# Tuning a nanobody against an Smr domain-containing protein

Target, an Smr domain-containing protein from a Gemmatimonadota bacterium (possibly just one domain of it): MSTRQRWSGGIADPATEVDLRGQRADEAEMALCRALDGAAVADLRELRVIHGLGTGALRKRVSEVLARDARVEDFRAGRPGEGGHGVTVVRIR

Starting nanobody: QVQLVETGGGLVQAGGSLRLSCAASGRTSSIIAMAWFRQAPGTEREFVALILANGNAKYADSVKGRFVISRDNDKNMAYLQMNSLKSEDTAIYYCGAVTDPTIPSGSDPDNYQYWGQGTQVTVSS

Predicted starting complex, target first:
Amino acid sequence: MSTRQRWSGGIADPATEVDLRGQRADEAEMALCRALDGAAVADLRELRVIHGLGTGALRKRVSEVLARDARVEDFRAGRPGEGGHGVTVVRIR
Amino acid sequence: QVQLVETGGGLVQAGGSLRLSCAASGRTSSIIAMAWFRQAPGTEREFVALILANGNAKYADSVKGRFVISRDNDKNMAYLQMNSLKSEDTAIYYCGAVTDPTIPSGSDPDNYQYWGQGTQVTVSS
């Protein structure tokens, strides 16, 4: 009787959040796009994007990317328990 | 700096249809979302519908199934097709746009940085 080893393969465990703080806007856009790819492949309905408050430059870049990405159903600011305005909560279609 | 101009308002009988247009000009490539709000006398501005740059739309419960928002990115236009109109739809309709990094909630008028001057819609009996 042969035993088949169960394979826990596939992509790295899909993150339900991505932390972009400290990254330059161009690097953050690439990381966000990779996180959206991973979420879509894993059939996640939600992704939390941590960008911080700072000057608002990172938040603006995140909003621009999300607004144009066809995989995005909508997005909103985080609630107080979700990290507030330093977080964007993304609903994936 | 974005300028918004609404057209298409007017008087219409209940059960009728009307199509509103919103022309955007200026730095239109920075627009994240366009939306319609409405305001009747003595009330706060009420969310009607929004559309993201990717074409995804959201609606207030009171207009779902009767109103359709659309956009033409090449012409920098947003449209609100209003069908099965009711007297309760009577209001000034405002076009709004989001360009600021503030994350839009969609239904909160404080998230919109630009507004048109509004167009009156009156639904009779």

The target site spans a helix (Arg59, Lys60, Ser63, Glu64, Ala67, Arg68), the following loop and a strand from Glu73 to Ala77, with His85 and Arg93 in other loops. Nothing here is measured: the structures are predictions, and every outcome is inferred from them.

Numbering is sequential along each chain, with no antibody scheme. Below, residues belong to the binder unless marked as the target's. Each variant is built from and compared with the reference, the best design so far.

## Variant 1

In CDR3, Ile103 grazes target Ala77 and Gly106 has no steady partner. What does I103M/G106K do?

Result: The modelled interaction gets stronger, and this becomes the reference. Met103 still only grazes the surface, but Lys106 forms a salt bridge with target Asp74 and lies against target Phe75, hydrogen-bonding to its backbone. These contacts may explain the gain, though neither substitution is tested alone.

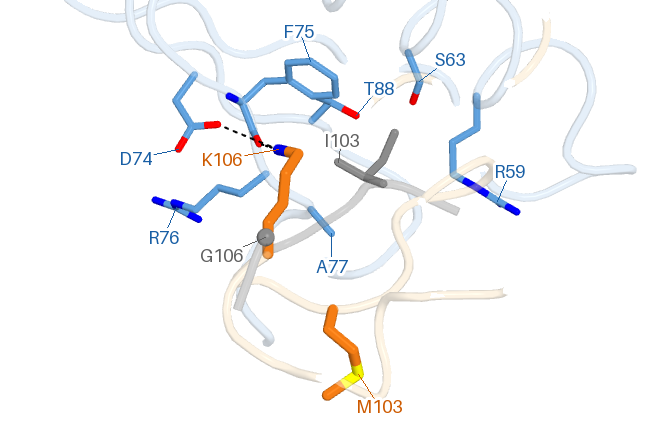
I103M/G106K near target Asp74, Phe75 and Ala77, with old side chains gray, new ones orange and target residues blue. In every panel, a dashed line is a polar contact in that particular model; some don't hold up in repeat predictions, and the text doesn't count them.

## Variant 2

Asn54 in CDR2 hydrogen-bonds to the target backbone at Ala67, Asp69 and Val72. In CDR3, Asp100 pairs with target Arg59, Pro101 rests on target Ser63, and the Thr102 backbone bonds to target His85. How does N54R/D100S/P101N/T102S fare?

Result: It is computed to be highly unfavorable, with no reliable placement on the target. Arginine may not fit where asparagine did, and serine cannot keep the salt bridge.

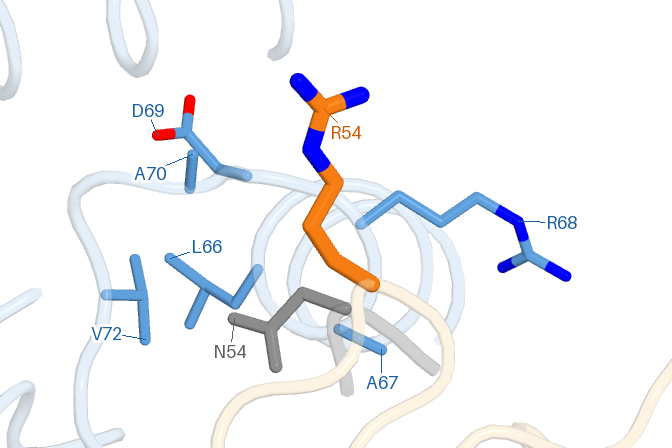
N54R beside target Ala67, Asp69 and Val72.

## Variant 3

Ala53 in CDR2 sits against target Ala67 and Arg68, while Pro101, Thr102 and Pro104 meet target Ser63, His85 and Arg79, respectively. What follows from A53V/P101Y/T102V/P104R?

Result: The predicted effect is neutral, so the reference stays. Tyr101 reaches from target Arg59 to Phe75 and Arg76, and Arg104 bonds to target His85. The salt bridges of Asp100 and Lys106 disappear, perhaps cancelling those gains.

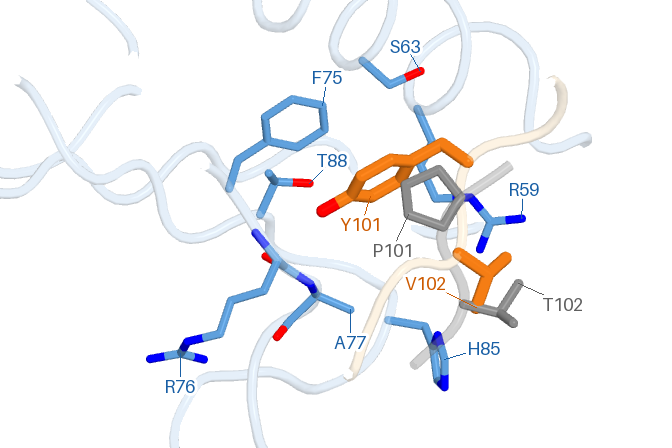
P101Y/T102V among target Arg59, Phe75, Arg76 and His85.

## Variant 4

Ile32 in CDR1 nestles among target Ser63, Glu64, Ala67 and Phe75, and Asn56 in CDR2 bonds to the backbone of target Glu73. Asp100 and Thr102 hold target Arg59 and His85. What about I32R/N56S/D100Q/T102N?

Result: This is expected to hurt badly, and no dependable complex emerges. Burying a charge at position 32 while removing one at 100 is a plausible cause.

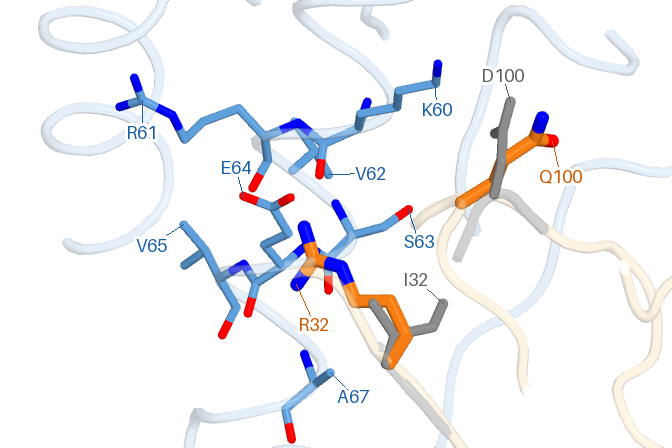
I32R/D100Q overlaid on the reference pose, near target Lys60, Ser63 and Glu64.

## Variant 5

Ser30 brushes target Glu64, and Ile32 touches both the target helix and target Phe75. Does S30T/I32L matter?

Result: The modelled interaction is about the same, and the reference is kept. Thr30 has no steady contact, while Leu32 retains isoleucine's partners, suggesting that a similar aliphatic side chain serves equally well.

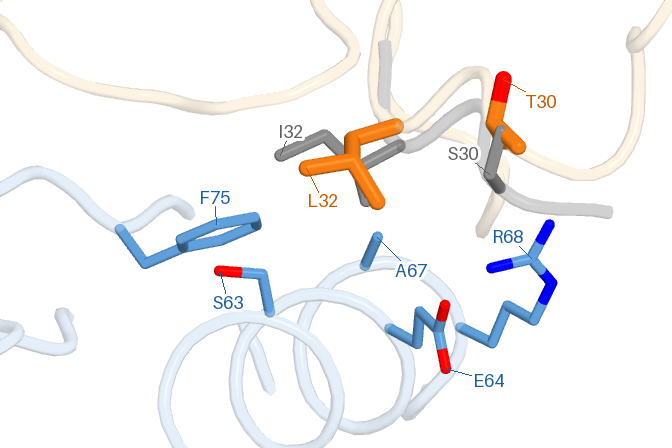
S30T/I32L near target Glu64, Ala67 and Phe75.

## Variant 6

Target Arg68 brushes Thr28 and bonds to the backbones of Ser29 and Ile31, while Lys106 pairs with target Asp74. How does T28Y/S29N/I31Q/K106R compare?

Result: The predicted effect is strongly negative, leaving the pose uncertain. Three substitutions could reshape CDR1, or the broader Arg106 could fit poorly; these possibilities cannot be separated.

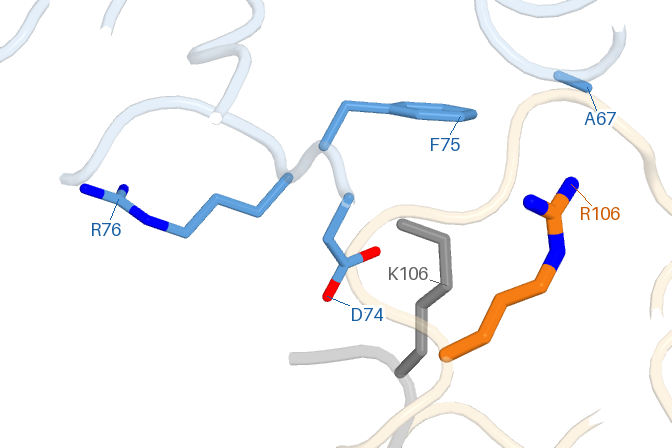
K106R beside target Asp74 and Phe75.

## Variant 7

Thr28, Ile32 and Ala53 all meet the target helix, and Asn56 bonds to target Glu73. What happens with T28S/I32T/A53L/N56G?

Result: The variant is computed to be very unfavorable and cannot be placed reliably. Threonine may be too polar or leucine too large, and glycine has no side chain to hydrogen-bond with.

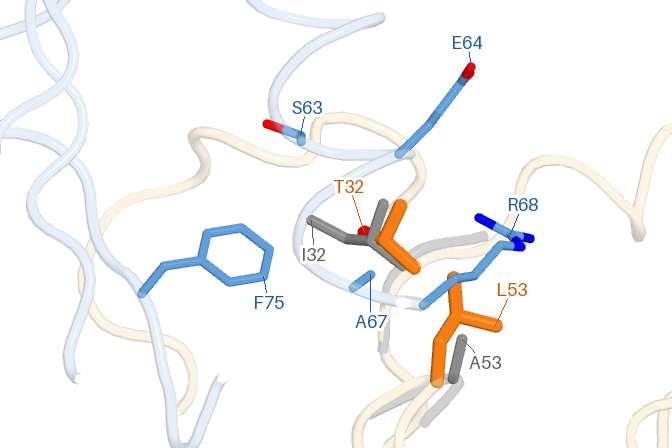
I32T/A53L overlaid on the reference pose, near target Ala67, Arg68 and Phe75.

## Variant 8

Ser30 skims target Glu64, the Ile31 backbone bonds to target Arg68, and Pro101 and Pro104 lean on target Ser63 and Arg79. Where does S30G/I31H/P101A/P104D lead?

Result: The modelled interaction gets much weaker. All four new residues make only glancing contact, and CDR1 loses its backbone bonds to target Arg68, although Met103 gains one to target Ala77. Adding glycine and removing prolines may loosen both loops.

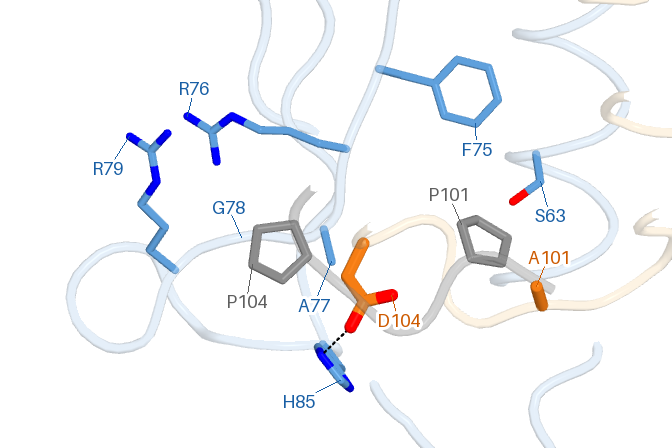
P101A/P104D near target Ser63, Arg79 and His85.

## Variant 9

Leu52 in CDR2 lightly touches target Ala67, Glu73 and Asp74. Ile31, Asp100 and Thr102 engage target Arg68, Arg59 and His85, respectively. What is the effect of I31K/L52I/D100E/T102H?

Result: It is expected to hurt greatly, with no trustworthy pose to explain why. Repulsion between Lys31 and target Arg68 is one possibility.

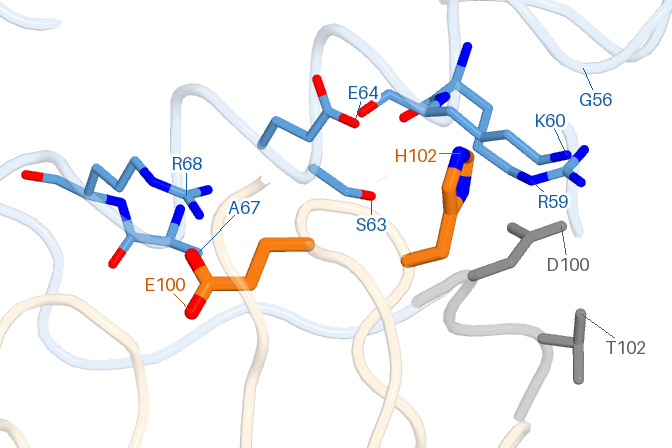
D100E/T102H overlaid on the reference pose, near target Arg59, Lys60 and Ser63.

## Variant 10

Ala53 touches target Ala67 and Arg68, Met103 grazes target Ala77, and Asp100 and Lys106 pair with target Arg59 and Asp74. How does A53V/D100P/M103E/K106L do?

Result: The predicted effect is negative. Val53 keeps alanine's contacts, Pro100 rests on target Lys60, and Glu103 and Leu106 hardly engage. Losing both salt bridges may outweigh a new one between Lys58 and target Asp74.

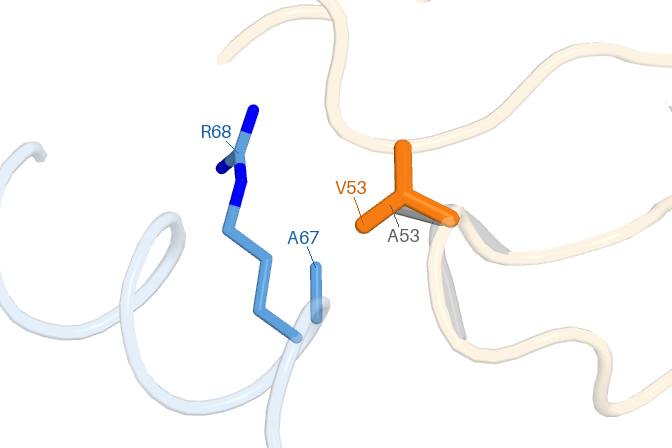
A53V beside target Ala67 and Arg68.

## Variant 11

Ala53 and Asn54 cover target Ala67 and Arg68, with Asn54 also bonding to the following loop. Pro101 meets target Ser63, and Met103 skims target Ala77. What does A53V/N54S/P101T/M103G bring?

Result: It is computed to be favorable and becomes the reference. Val53 and Gly103 gain backbone-to-backbone hydrogen bonds with target Ala67 and Ala77, respectively, and Thr101 bonds to target Ser63. Ser54 keeps its bond to target Ala67 but releases the loop, which Asn56 now engages, and Leu52 settles against target Phe75. A closer backbone fit may be the shared benefit.

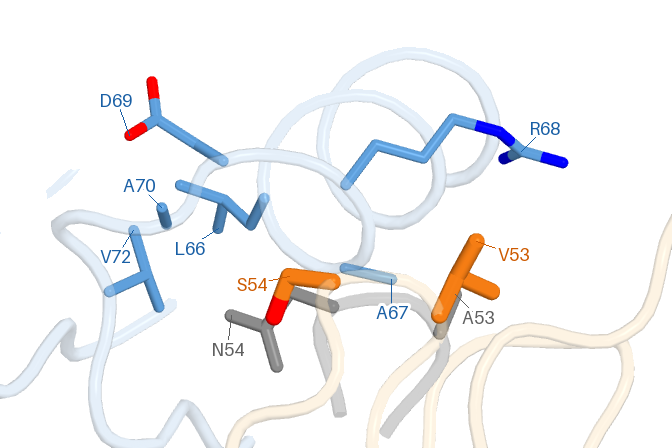
A53V/N54S near target Ala67, Arg68 and Asp69.

## Variant 12

Asp100 still forms its salt bridge with target Arg59. What does D100S do alone?

Result: The modelled interaction gets weaker. Ser100 only brushes target Lys60 and Ser63, Ile32 loses touch with target Glu64, and Thr99 loses its backbone bond to target Lys60. This basic patch appears to prefer a carboxylate to a short, neutral hydroxyl.

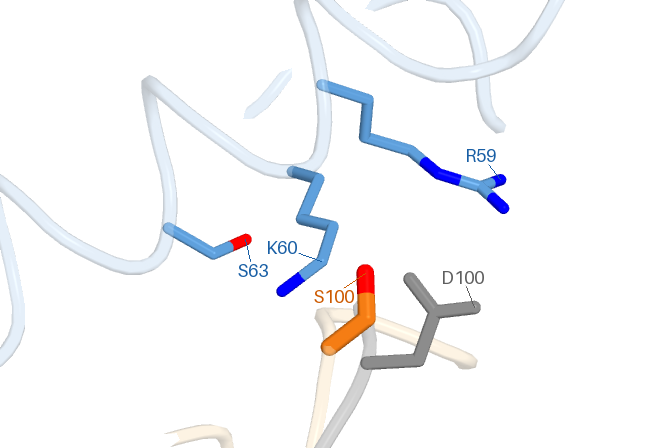
D100S near target Arg59, Lys60 and Ser63.

## Variant 13

Asn56 bonds to target Arg93 and the backbone of target Ala70 and Val72. Lys106 engages target Asp74 and Phe75. Does N56K/K106L help or hurt?

Result: It is expected to hurt. Lys56 keeps only the hydrogen bond to target Ala70 and puts a positive charge beside target Arg93, probably causing repulsion. Leu106 touches target Phe75 but loses lysine's polar contacts.

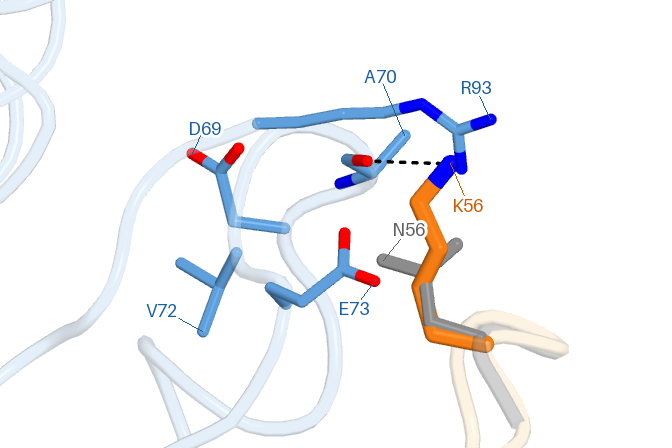
N56K near target Ala70, Val72 and Arg93.

## Variant 14

Ile32 lies against the target helix and target Phe75, and Lys106 pairs with target Asp74. What comes of I32V/K106L?

Result: The pair is computed to be roughly neutral, and the reference stands. Val32 keeps the same partners, while Leu106 makes only faint contact. Unless valine compensates, that salt bridge is dispensable here, which points to N56K as the likelier problem in variant 13.

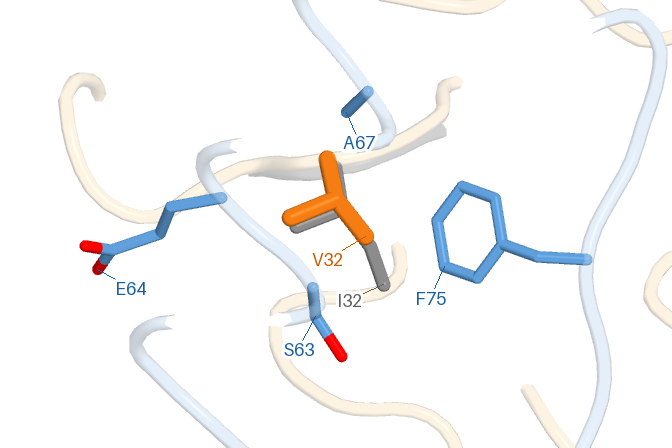
I32V among target Ser63, Glu64, Ala67 and Phe75.

## Variant 15

Ser30 grazes target Lys60, Ile32 and Lys106 both touch target Phe75, and Asn56 bonds to target Ala70, Val72 and Arg93. How does S30W/I32Y/N56V/K106V turn out?

Result: The predicted effect is sharply negative, and the binder finds no convincing position. The aromatic rings may crowd the helix, and valines cannot make side-chain hydrogen bonds.

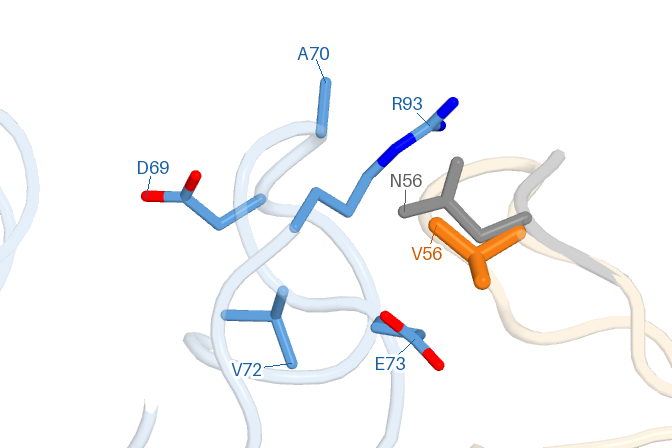
N56V overlaid on the reference pose, near target Ala70, Val72 and Arg93.

## Variant 16

Thr101 hydrogen-bonds to target Ser63. What changes with T101D?

Result: The substitution is expected to help, and it joins the reference. Asp101 lies against target Phe75 instead of bonding to target Ser63, and Thr99 loses its bond to target Lys60. These contacts do not explain the gain, though attraction to nearby target Arg59 might contribute.

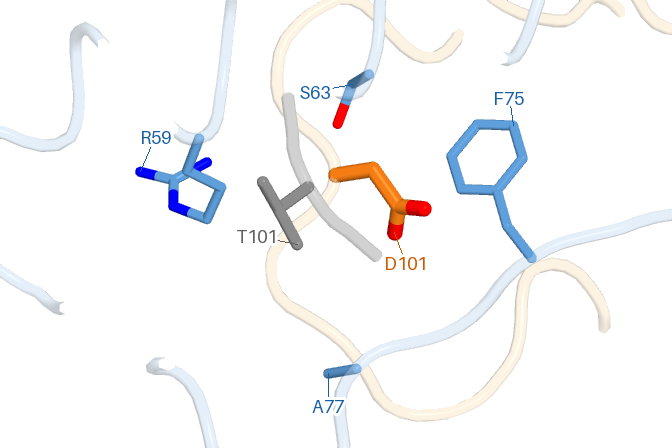
T101D near target Arg59, Ser63 and Phe75.

## Variant 17

Ser54 shares a backbone hydrogen bond with target Ala67 and rests against target Arg68. What does S54T do?

Result: The modelled interaction gets far weaker, with no credible pose. Threonine adds just a methyl group, so the position seems to tolerate branching near the backbone poorly.

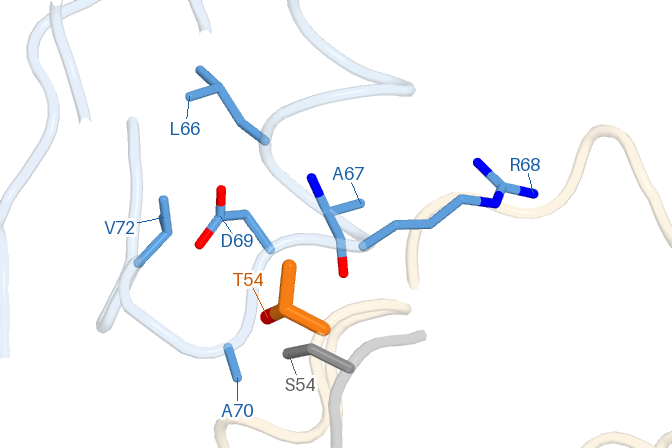
S54T overlaid on the reference pose, near target Ala67 and Arg68.

## Variant 18

Leu52 contacts target Phe75, and Asn56 bonds to target Ala70, Val72 and Arg93. How does L52K/N56K fare?

Result: It is computed to be strongly unfavorable, and the placement becomes unreliable. Lys52 may spoil a hydrophobic contact while Lys56 again faces target Arg93.

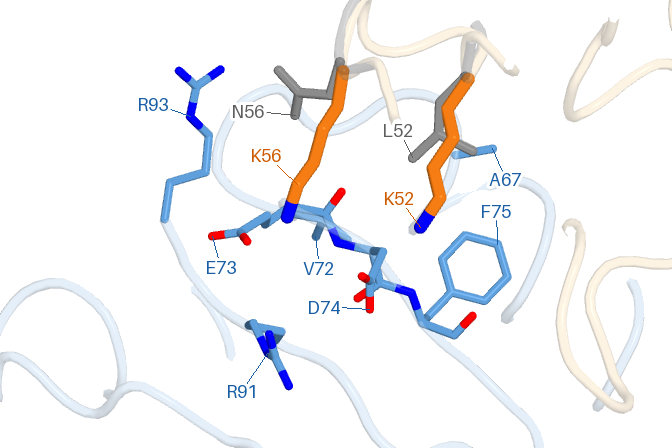
L52K/N56K overlaid on the reference pose, near target Phe75, Arg91 and Arg93.

## Variant 19

Ile31 now only brushes target Arg68, and Asp101 lies against target Phe75. What about I31E/D101E?

Result: A large negative effect is predicted, with no dependable contacts to explain it. Either the new charge at 31 or the longer side chain at 101 could be responsible.

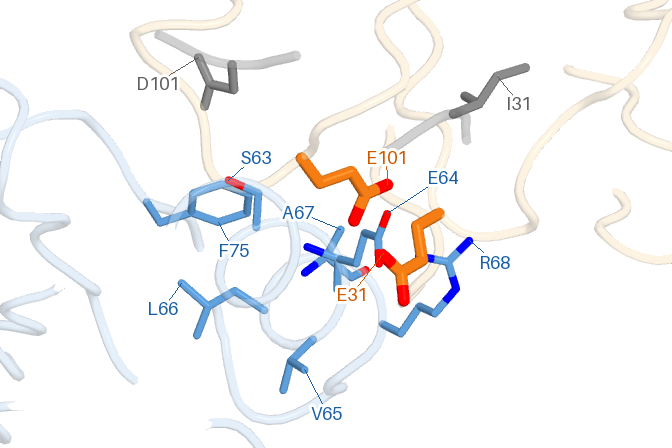
I31E/D101E overlaid on the reference pose, near target Ser63, Arg68 and Phe75.

## What this target wants

The best design is variant 16, carrying A53V/N54S/P101D/I103G/G106K relative to the start. Its interface is confidently predicted, and its modelled interaction is far stronger than the starting design's.

Final nanobody: QVQLVETGGGLVQAGGSLRLSCAASGRTSSIIAMAWFRQAPGTEREFVALILVSGNAKYADSVKGRFVISRDNDKNMAYLQMNSLKSEDTAIYYCGAVTDDTGPSKSDPDNYQYWGQGTQVTVSS

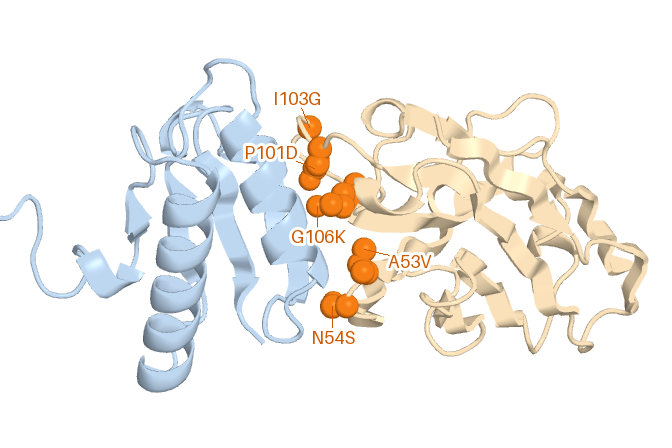
The final complex, with the target pale blue, the binder pale orange and side chains that differ from the start as orange spheres.

The predictions favor an aliphatic center over target Ala67 and Phe75: isoleucine, leucine or valine at 32, with Leu52 and Val53. Backbone hydrogen bonds secure the helix end, from Ser29 to target Arg68 and from Val53 and Ser54 to target Ala67.

Around that center, they favor Asn56 for the target loop and target Arg93, Asp100 for target Arg59, and Asp101 beside it. Single substitutions support both aspartates. Lys106 contacts target Phe75 but appears replaceable.

The clearest things the predictions advise avoiding are threonine at 54 and loss of the charge at 100. Combined substitutions also argue, less directly, against lysine at 52 or 56 and against charged, polar or aromatic side chains at 32.